The target was a ParB/Sulfiredoxin domain-containing protein from Wellingtonvirus.

Target sequence: MSQSELAAYAESYRSDNNDGSEFFFPAHEGHWEERVLHPSDFSDLWSTSAEAREYLEAEIRMRVKDELPHADFVDMLRHGVKCAVIATCINGRYRLWDGHHRVATAIIRNEPITAVVGYRCLSQVI

Starting minibinder sequence: SKEELVEAYMKAFKRIFKRLKKQKDDEDIDEAVNFATKKLKEVLGNEYTKKEIKRYVEREVEKL

Modelled complex:
């Protein structure tokens, strides 16, 4: 995909819930690429399978309480993550725009994940 | 119940907060606090503002 296609895709998932975090910038201000990442790249939130499992258990409980479907979480645990996550990277640190369930699943399965990753292009010289 | 959901999320996040405090990584703690606040806001809806929920989460982190 082209830069403009990747940026448009990522922008549709940009979260505005972060309190001015530098990781959540307008997608057109970034350079985007398709990458394969490893569970350790997201250890800021979940560094162990136990942490990821506790999170997914809470997510499932919420869906059951709201009478919403949750079979997709079980299916991902059995068969693996198919869809790319969206993240930004600054100084080797990653922040998810989308895909928290997929990252948690990948940590539990100890498997790599595909990602659309953005890097802020303020100016390489300046 | 909403209370049970809040307890479930906080159980998961407290494990993360304990690890991050041991590592003394303030930026990662702030990220985890913001994420926990977002999830609790989804549970609690309009009953509490985001600021009120964030203060609650921050107090729980301080207790650890």
């Amino acid at each position: 995909m082209s830069q403009s296609e990747l940026a448009a895709y990522a922008e549709s998932y940009r979260s505005d819930n972060n309190d001015g975090s530098e990781f959540f910038f307008p997608a057109h201000e970034g350079h985007w690429e398709e990458r394969v990442l490893h569970p350790s790249d997201f250890s800021d939130l979940w560094s162990t399978s136990a942490e990821a499992r506790e999170y997914l258990e809470a997510e499932i409980r919420m869906r059951v309480k709201d009478e919403l479907p949750h079979a997709d979480f079980v299916d991902m645990l059995r068969h693996g993550v198919k869809c790319a996550v969206i993240a930004t990277c600054i100084n080797g640190r990653y922040r998810l725009w989308d895909g928290h369930h997929r990252v948690a699943t990948a940590i539990i399965r100890n498997e790599p994940i595909t990602a659309v990753v953005g890097y802020r292009c303020l100016s390489q010289v300046i | 119940s909403k209370e049970e959901l809040v307890e479930a999320y906080m159980k998961a996040f407290k494990r993360i907060f304990k690890r991050l405090k041991k590592q003394k990584d303030d930026e990662d703690i702030d990220e985890a606090v913001n994420f926990a606040t977002k999830k609790l806001k989804e549970v609690l809806g309009n009953e509490y503002t985001k600021k009120e929920i964030k203060r609650y989460v921050e107090r729980e982190v301080e207790k650890l």

All structures described here were computational models, and the binding outcomes were predicted from them rather than measured.

## Trial 1

Once the binder carried phenylalanine in place of Ala8, glutamate in place of Asp30 and isoleucine in place of Glu31, its predicted interaction with the target weakened. Ala8 had rested against target Arg61, Glu31 had formed a salt bridge with target Arg95, and Asp30 had lacked a steady partner. The variant could not be placed reliably, leaving the cause unresolved, and the starting design remained the current lead.

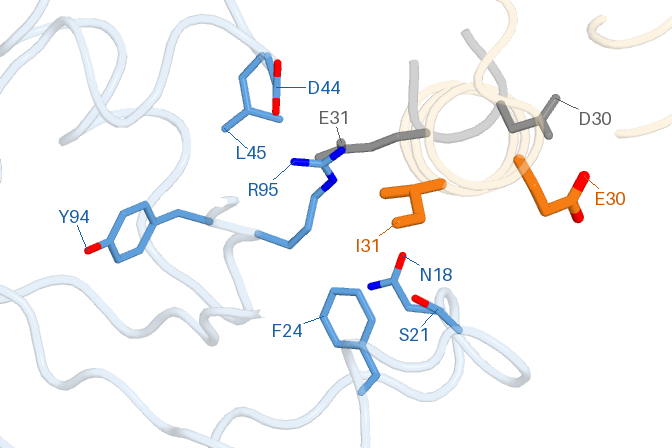
Isoleucine in place of Glu31 and glutamate in place of Asp30 (old side chains gray, new ones orange), with target residues including Phe24, Leu45 and Arg95 in blue. The close-ups each come from a single predicted structure, whose polar contacts are dashed; some don't hold up in repeat predictions, and the text doesn't count them.

## Trial 2

With asparagine in place of Asp28 and lysine in place of Ala32, the modelled interface was plausibly far more stable. Asp28 had paired with target Arg93 but sat beside the like charge of target Asp44. Neutral Asn28 instead hydrogen-bonded to the Asp44 backbone and lay against target Arg95. Lys32 packed against target Leu45, which alanine had only grazed, although it also approached the positive Arg95. Relief of repulsion near Asp44 may have helped, but neither substitution was tested alone. Both were carried forward.

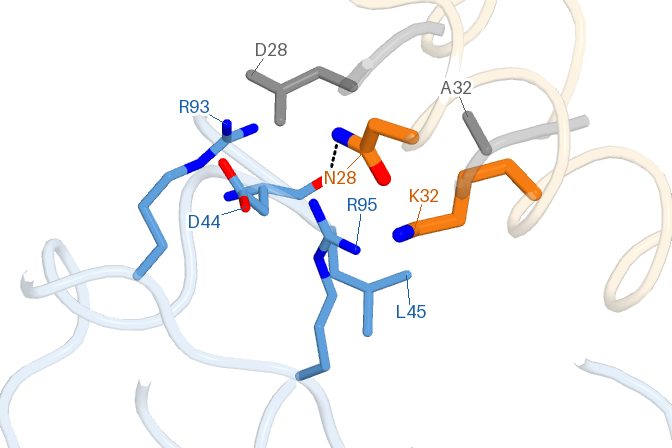
Asparagine in place of Asp28 and lysine in place of Ala32, with target Asp44, Leu45, Arg93 and Arg95.

## Trial 3

With lysine in place of Arg15, predicted binding went up. Arginine had lain against target Glu51 and Glu54, forming a salt bridge with the latter. Lysine kept only the packing against Glu54, while binder Lys11 took up a salt bridge to that residue. This exchange did not clearly explain the gain. Lys15 became part of the current lead.

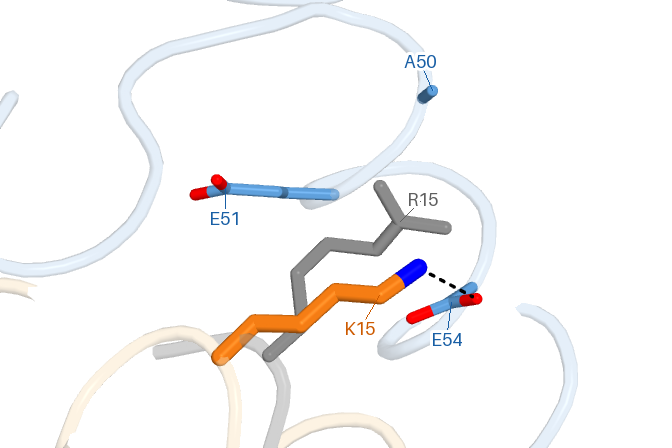
Lysine in place of Arg15, with target Ala50, Glu51 and Glu54.

## Trial 4

Predicted affinity with phenylalanine in place of Ala8 and isoleucine in place of Glu31 was severely compromised. In the current lead, Ala8 touched target Ala58, while Glu31 lay against target Phe24 and paired with target Arg95. Isoleucine could not keep that salt bridge, and phenylalanine demanded more room, but no dependable complex emerged to show which mattered. The pair was set aside.

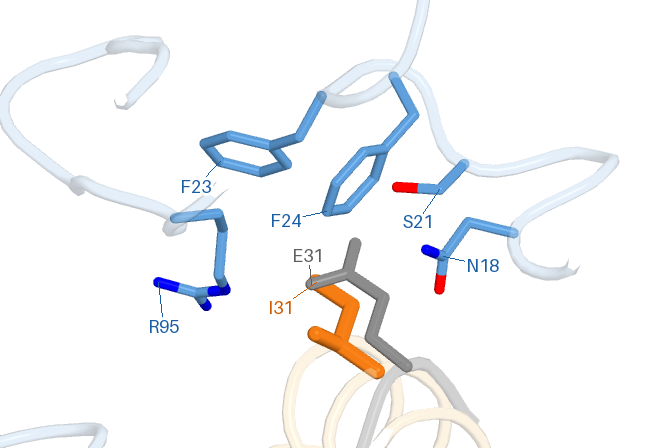
Isoleucine in place of Glu31, with target Ser21, Phe23, Phe24 and Arg95.

## Trial 5

In the variant with glutamine in place of Arg19 and methionine in place of Glu31, the binder's predicted hold on the target was far weaker. Arg19 had hydrogen-bonded to target Ser47 and the backbone of target Ser43 and Leu45, besides forming a salt bridge with target Glu51. A shorter, neutral glutamine probably could not sustain this network, and methionine also removed the charge facing target Arg95. The variant's position was uncertain, and neither substitution was kept.

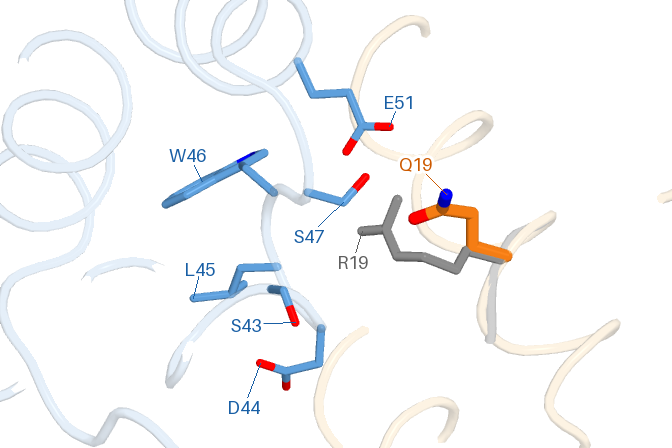
Glutamine in place of Arg19, overlaid on the earlier design's pose, with target Ser43, Leu45, Ser47 and Glu51.

## Trial 6

Once glycine in place of Ala12 and valine in place of Ile16 were introduced, the predicted interaction weakened sharply. Ala12 had contacted target Glu54, and Ile16 target Trp46. Both substitutions removed nonpolar surface, and glycine tends to loosen helices, so packing or helix stability may have suffered. The variant lacked a reliable binding arrangement and was discarded.

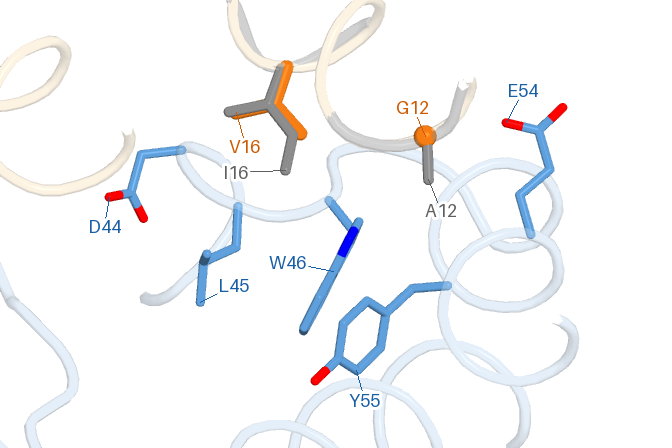
Valine in place of Ile16 and glycine in place of Ala12, overlaid on the earlier design's pose, with target Leu45, Trp46, Glu54 and Tyr55.

## Trial 7

With arginine in place of Lys2 and methionine in place of Asp30, the modelled interface was plausibly far less stable. Lys2 had only brushed target Lys65, whereas arginine brought its positive charge close to it. Asp30 had grazed target Asn18, and methionine found no lasting partner. Repulsion or an exposed nonpolar side chain could have contributed, although such marginal contacts hardly explained so large a loss. The current lead stood.

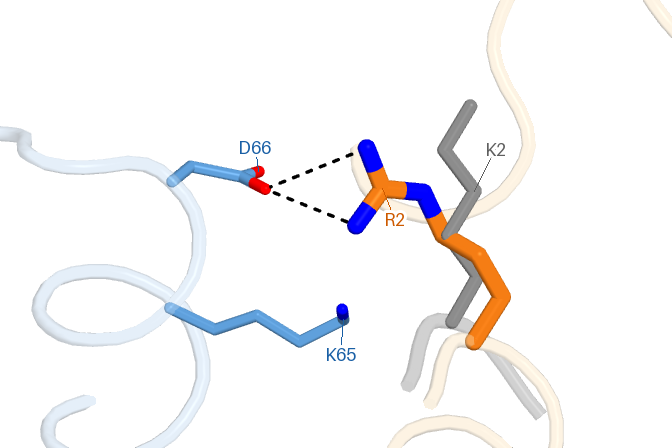
Arginine in place of Lys2, with target Lys65 and Asp66.

## Trial 8

With glycine in place of Glu31 and leucine in place of Val43, predicted binding went down steeply. Glycine removed the side chain that had met target Phe24 and Arg95, while leucine enlarged a residue already touching target Met62. Without a trustworthy model of the complex, lost contact could not be distinguished from crowding or helix disruption. Both substitutions were dropped.

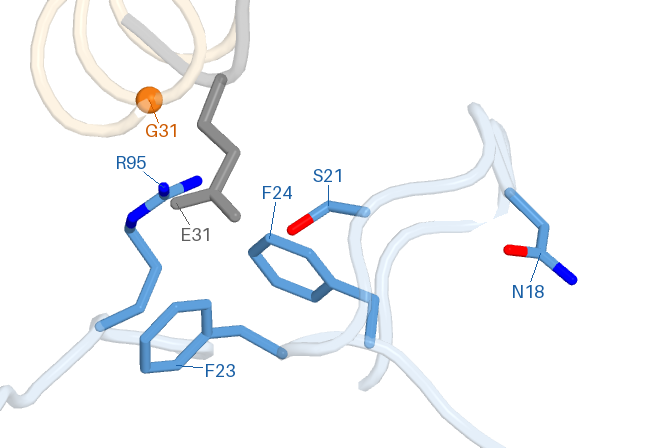
Glycine in place of Glu31, with target Ser21, Phe23, Phe24 and Arg95.

## Trial 9

Computed affinity with arginine in place of Ala8, valine in place of Leu20 and threonine in place of Asp25 was heavily compromised. Ala8 had sat against target Ala58, Leu20 had scarcely reached target Asp44, and Asp25, in a binder loop, had paired with target Arg93. Losing that salt bridge or adding positive charge near target Arg61 may have been costly, but the new contacts could not be established. None was retained.

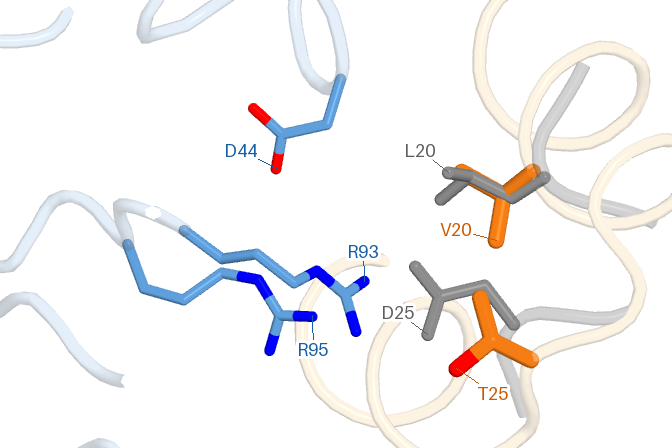
Threonine in place of Asp25 and valine in place of Leu20, overlaid on the earlier design's pose, with target Asp44, Arg93 and Arg95.

## Trial 10

In the variant with lysine in place of Phe35 and arginine in place of Glu42, the binder's expected hold was much weaker. Phe35 had packed against the rings of target Tyr55 and His100, whereas Glu42 had only skimmed target Met62. Exchanging an aromatic ring for a charge seemed the likelier cause, though it was not isolated and the variant had no well-defined placement. The current lead was kept.

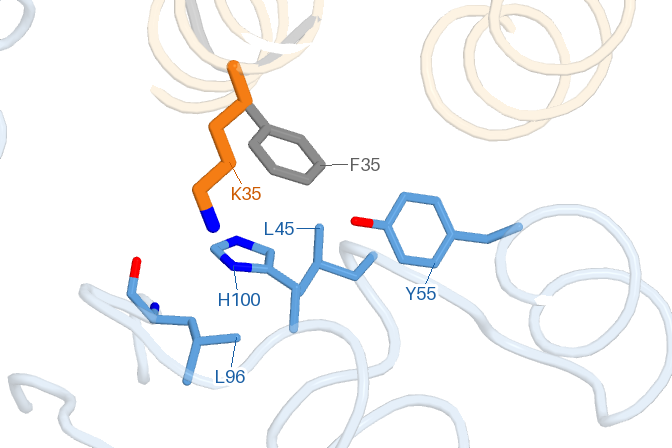
Lysine in place of Phe35, overlaid on the earlier design's pose, with target Leu45, Tyr55, Leu96 and His100.

## Trial 11

Once phenylalanine in place of Ala8, valine in place of Ala12 and isoleucine in place of Glu31 were introduced, the predicted interaction strengthened. Phe8 extended the contact with target Ala58 to Glu57 and Arg61, and Val12 reached target Tyr55 as well as Glu54. Ile31 gave up the salt bridge but packed against target Ser21, Phe24 and Arg95, while binder Asn28 gained a hydrogen bond to Arg95.

Only Val12 distinguished this variant from that of trial 4, so it reversed the outcome in this combination, perhaps by filling space beside Tyr55. All three substitutions entered the current lead.

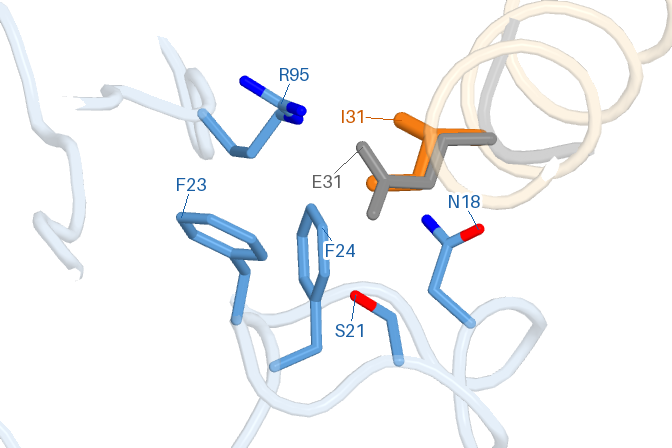
Isoleucine in place of Glu31, with target Asn18, Ser21, Phe23, Phe24 and Arg95.

## Trial 12

With tyrosine in place of Phe8 and arginine in place of Lys32, the computed interface was plausibly much less stable. Tyr8 still touched target Ala58 and Arg61 but lost Glu57. Arg32 gained a hydrogen bond to the backbone of target Leu45 but lacked the salt bridge that Lys32 had by then formed with target Asp44. Binder Ile16 and Phe35 also came away from Leu45, suggesting a wider loss of packing. Neither substitution was adopted.

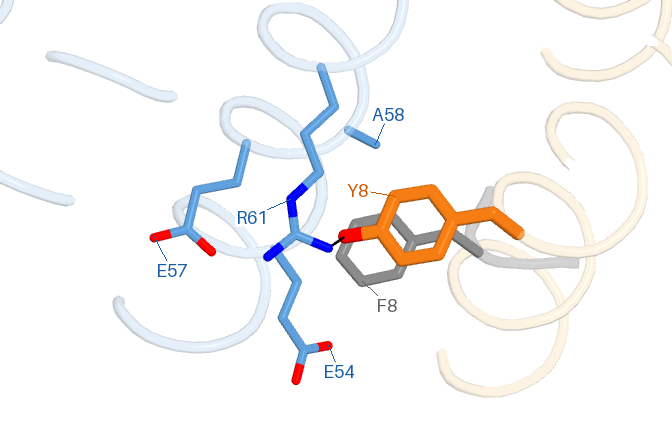
Tyrosine in place of Phe8, with target Glu54, Glu57, Ala58 and Arg61.

## Trial 13

With glutamate in place of Asp30, predicted binding went down markedly. Asp30 had made only glancing contact with target Asn18, and glutamate preserved its charge, yet the variant could not be positioned with confidence. The contacts did not explain this result, and aspartate stayed.

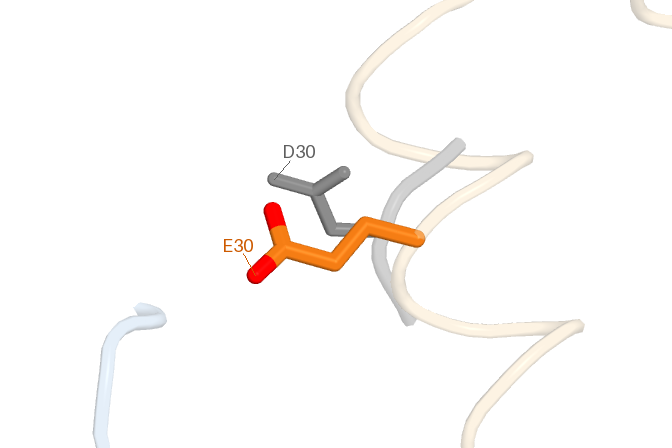
Glutamate in place of Asp30, with no target residue near enough to be drawn.

## Trial 14

Expected affinity with asparagine in place of Ile16 was greatly compromised. Ile16 had made a hydrophobic contact with target Leu45, for which a polar amide was probably a poor substitute. Although no reliable complex was obtained, this single substitution showed the position to be sensitive, and isoleucine was retained.

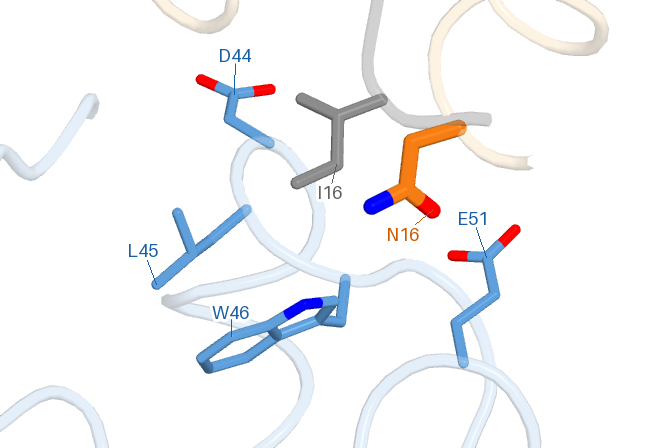
Asparagine in place of Ile16, with target Asp44, Leu45, Trp46 and Glu51.

## Trial 15

In the variant with alanine in place of Leu5, the binder's modelled hold was far weaker. Leucine had nestled against target Arg61, Met62 and Lys65, whose long side chains offer nonpolar surface. Alanine, apparently too short, made no steady contact, and binder Asn34, Phe35 and Glu42 lost packing too. Leu5 was kept.

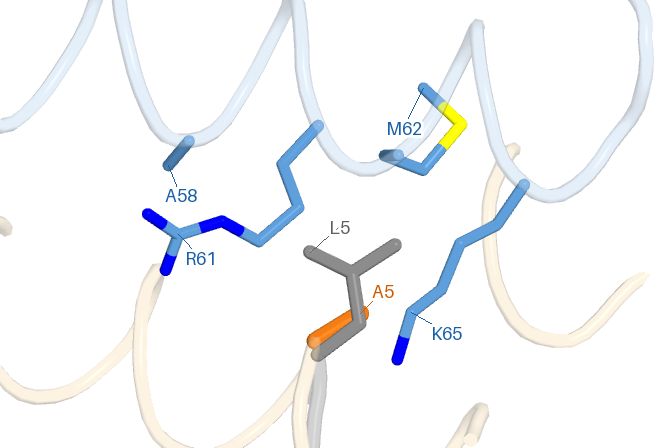
Alanine in place of Leu5, with target Ala58, Arg61, Met62 and Lys65.

## Trial 16

Once the binder carried leucine in place of Phe8, alanine in place of Val12 and tyrosine in place of Glu42, the predicted interaction weakened greatly. Leu8 kept the partners of phenylalanine, and Tyr42 still met target Met62, but Ala12 no longer reached target Tyr55. This agreed with the inferred role of Val12, although the other substitutions could have contributed. The current lead was unchanged.

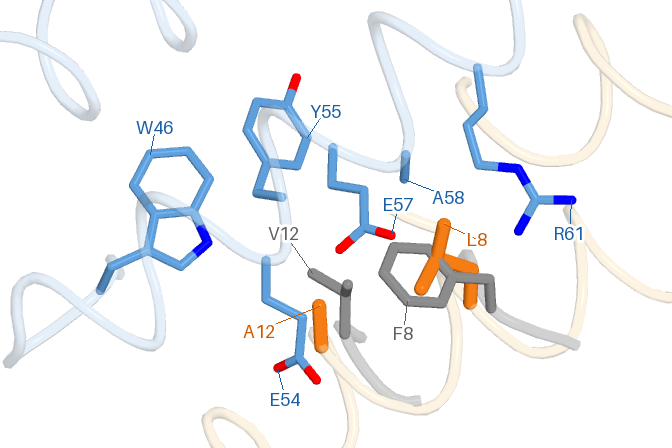
Leucine in place of Phe8 and alanine in place of Val12, with target Glu54, Tyr55, Glu57, Ala58 and Arg61.

## Trial 17

With tryptophan in place of Phe8, threonine in place of Ile16 and histidine in place of Leu20, the modelled interface was plausibly far less stable. Tryptophan may have crowded target Glu57, Ala58 and Arg61, threonine offered target Leu45 less nonpolar surface, and Leu20 had hardly contacted target Asp44. The binding geometry was too uncertain to separate these effects, and the variant was dropped.

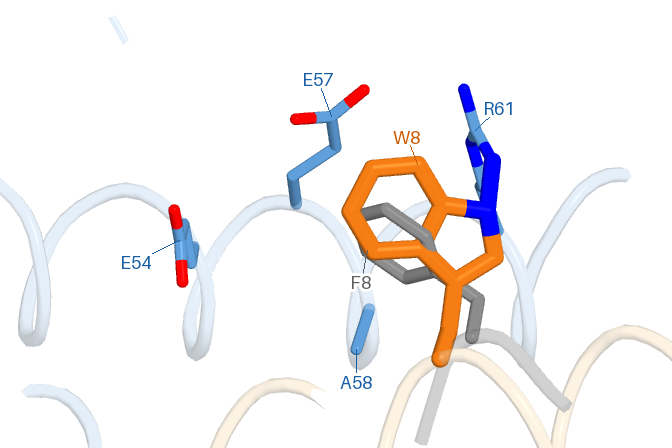
Tryptophan in place of Phe8, with target Glu54, Glu57, Ala58 and Arg61.

## Trial 18

With phenylalanine in place of Lys39, computed binding went down sharply. Lys39 had formed a salt bridge with target Glu59, which an uncharged ring could not reproduce. That loss was a likely cause, though the variant yielded no dependable structure of the complex. Lysine remained.

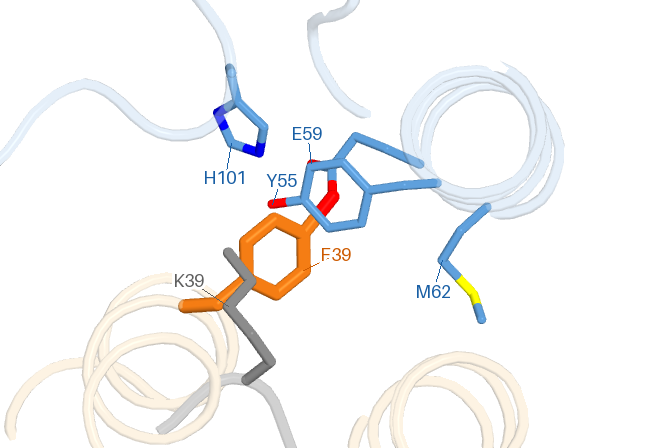
Phenylalanine in place of Lys39, with target Tyr55, Glu59, Met62 and His101.

## The resulting design

The best design was that of trial 11, predicted to bind far better than the starting sequence. It carried the new residues Phe8, Val12, Lys15, Asn28, Ile31 and Lys32.

Final sequence: SKEELVEFYMKVFKKIFKRLKKQKDDENIDIKVNFATKKLKEVLGNEYTKKEIKRYVEREVEKL

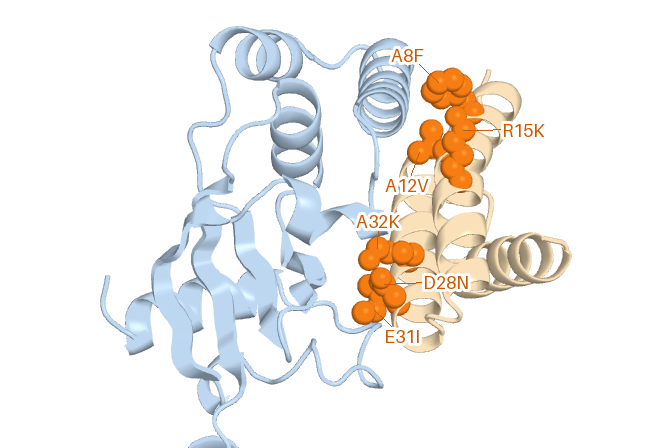
The whole final complex, with the target pale blue, the binder pale orange and side chains that differ from the start as orange spheres.

The predictions favored nonpolar side chains of closely matched size on the binder's first two helices. Leu5, Phe8, Val12 and the unvaried Tyr9 covered the target's helical surface from Glu54 to Lys65. Ile16 and Phe35 met target Leu45, with Phe35 also reaching Tyr55 and His100. Isoleucine at position 31 lay against target Phe24 and Arg95, but it and Phe8 were favored only alongside Val12.

Around this core, the preferred binder offered positive charges to the target's acids: Lys15 to Glu54, Arg19 to Glu51 and the nearby backbone, Lys32 to Asp44, and Lys39 to Glu59. It also had a neutral hydrogen-bonding residue at position 28, between target Asp44 and Arg95. Single substitutions argued against shortening Leu5, making Ile16 polar, lengthening Asp30 or exchanging Lys39 for an aromatic ring. Less directly, the predictions for combined substitutions disfavored giving up Arg19 or Phe35, putting glycine in the contacting helices, or using a larger or charged side chain in place of Phe8.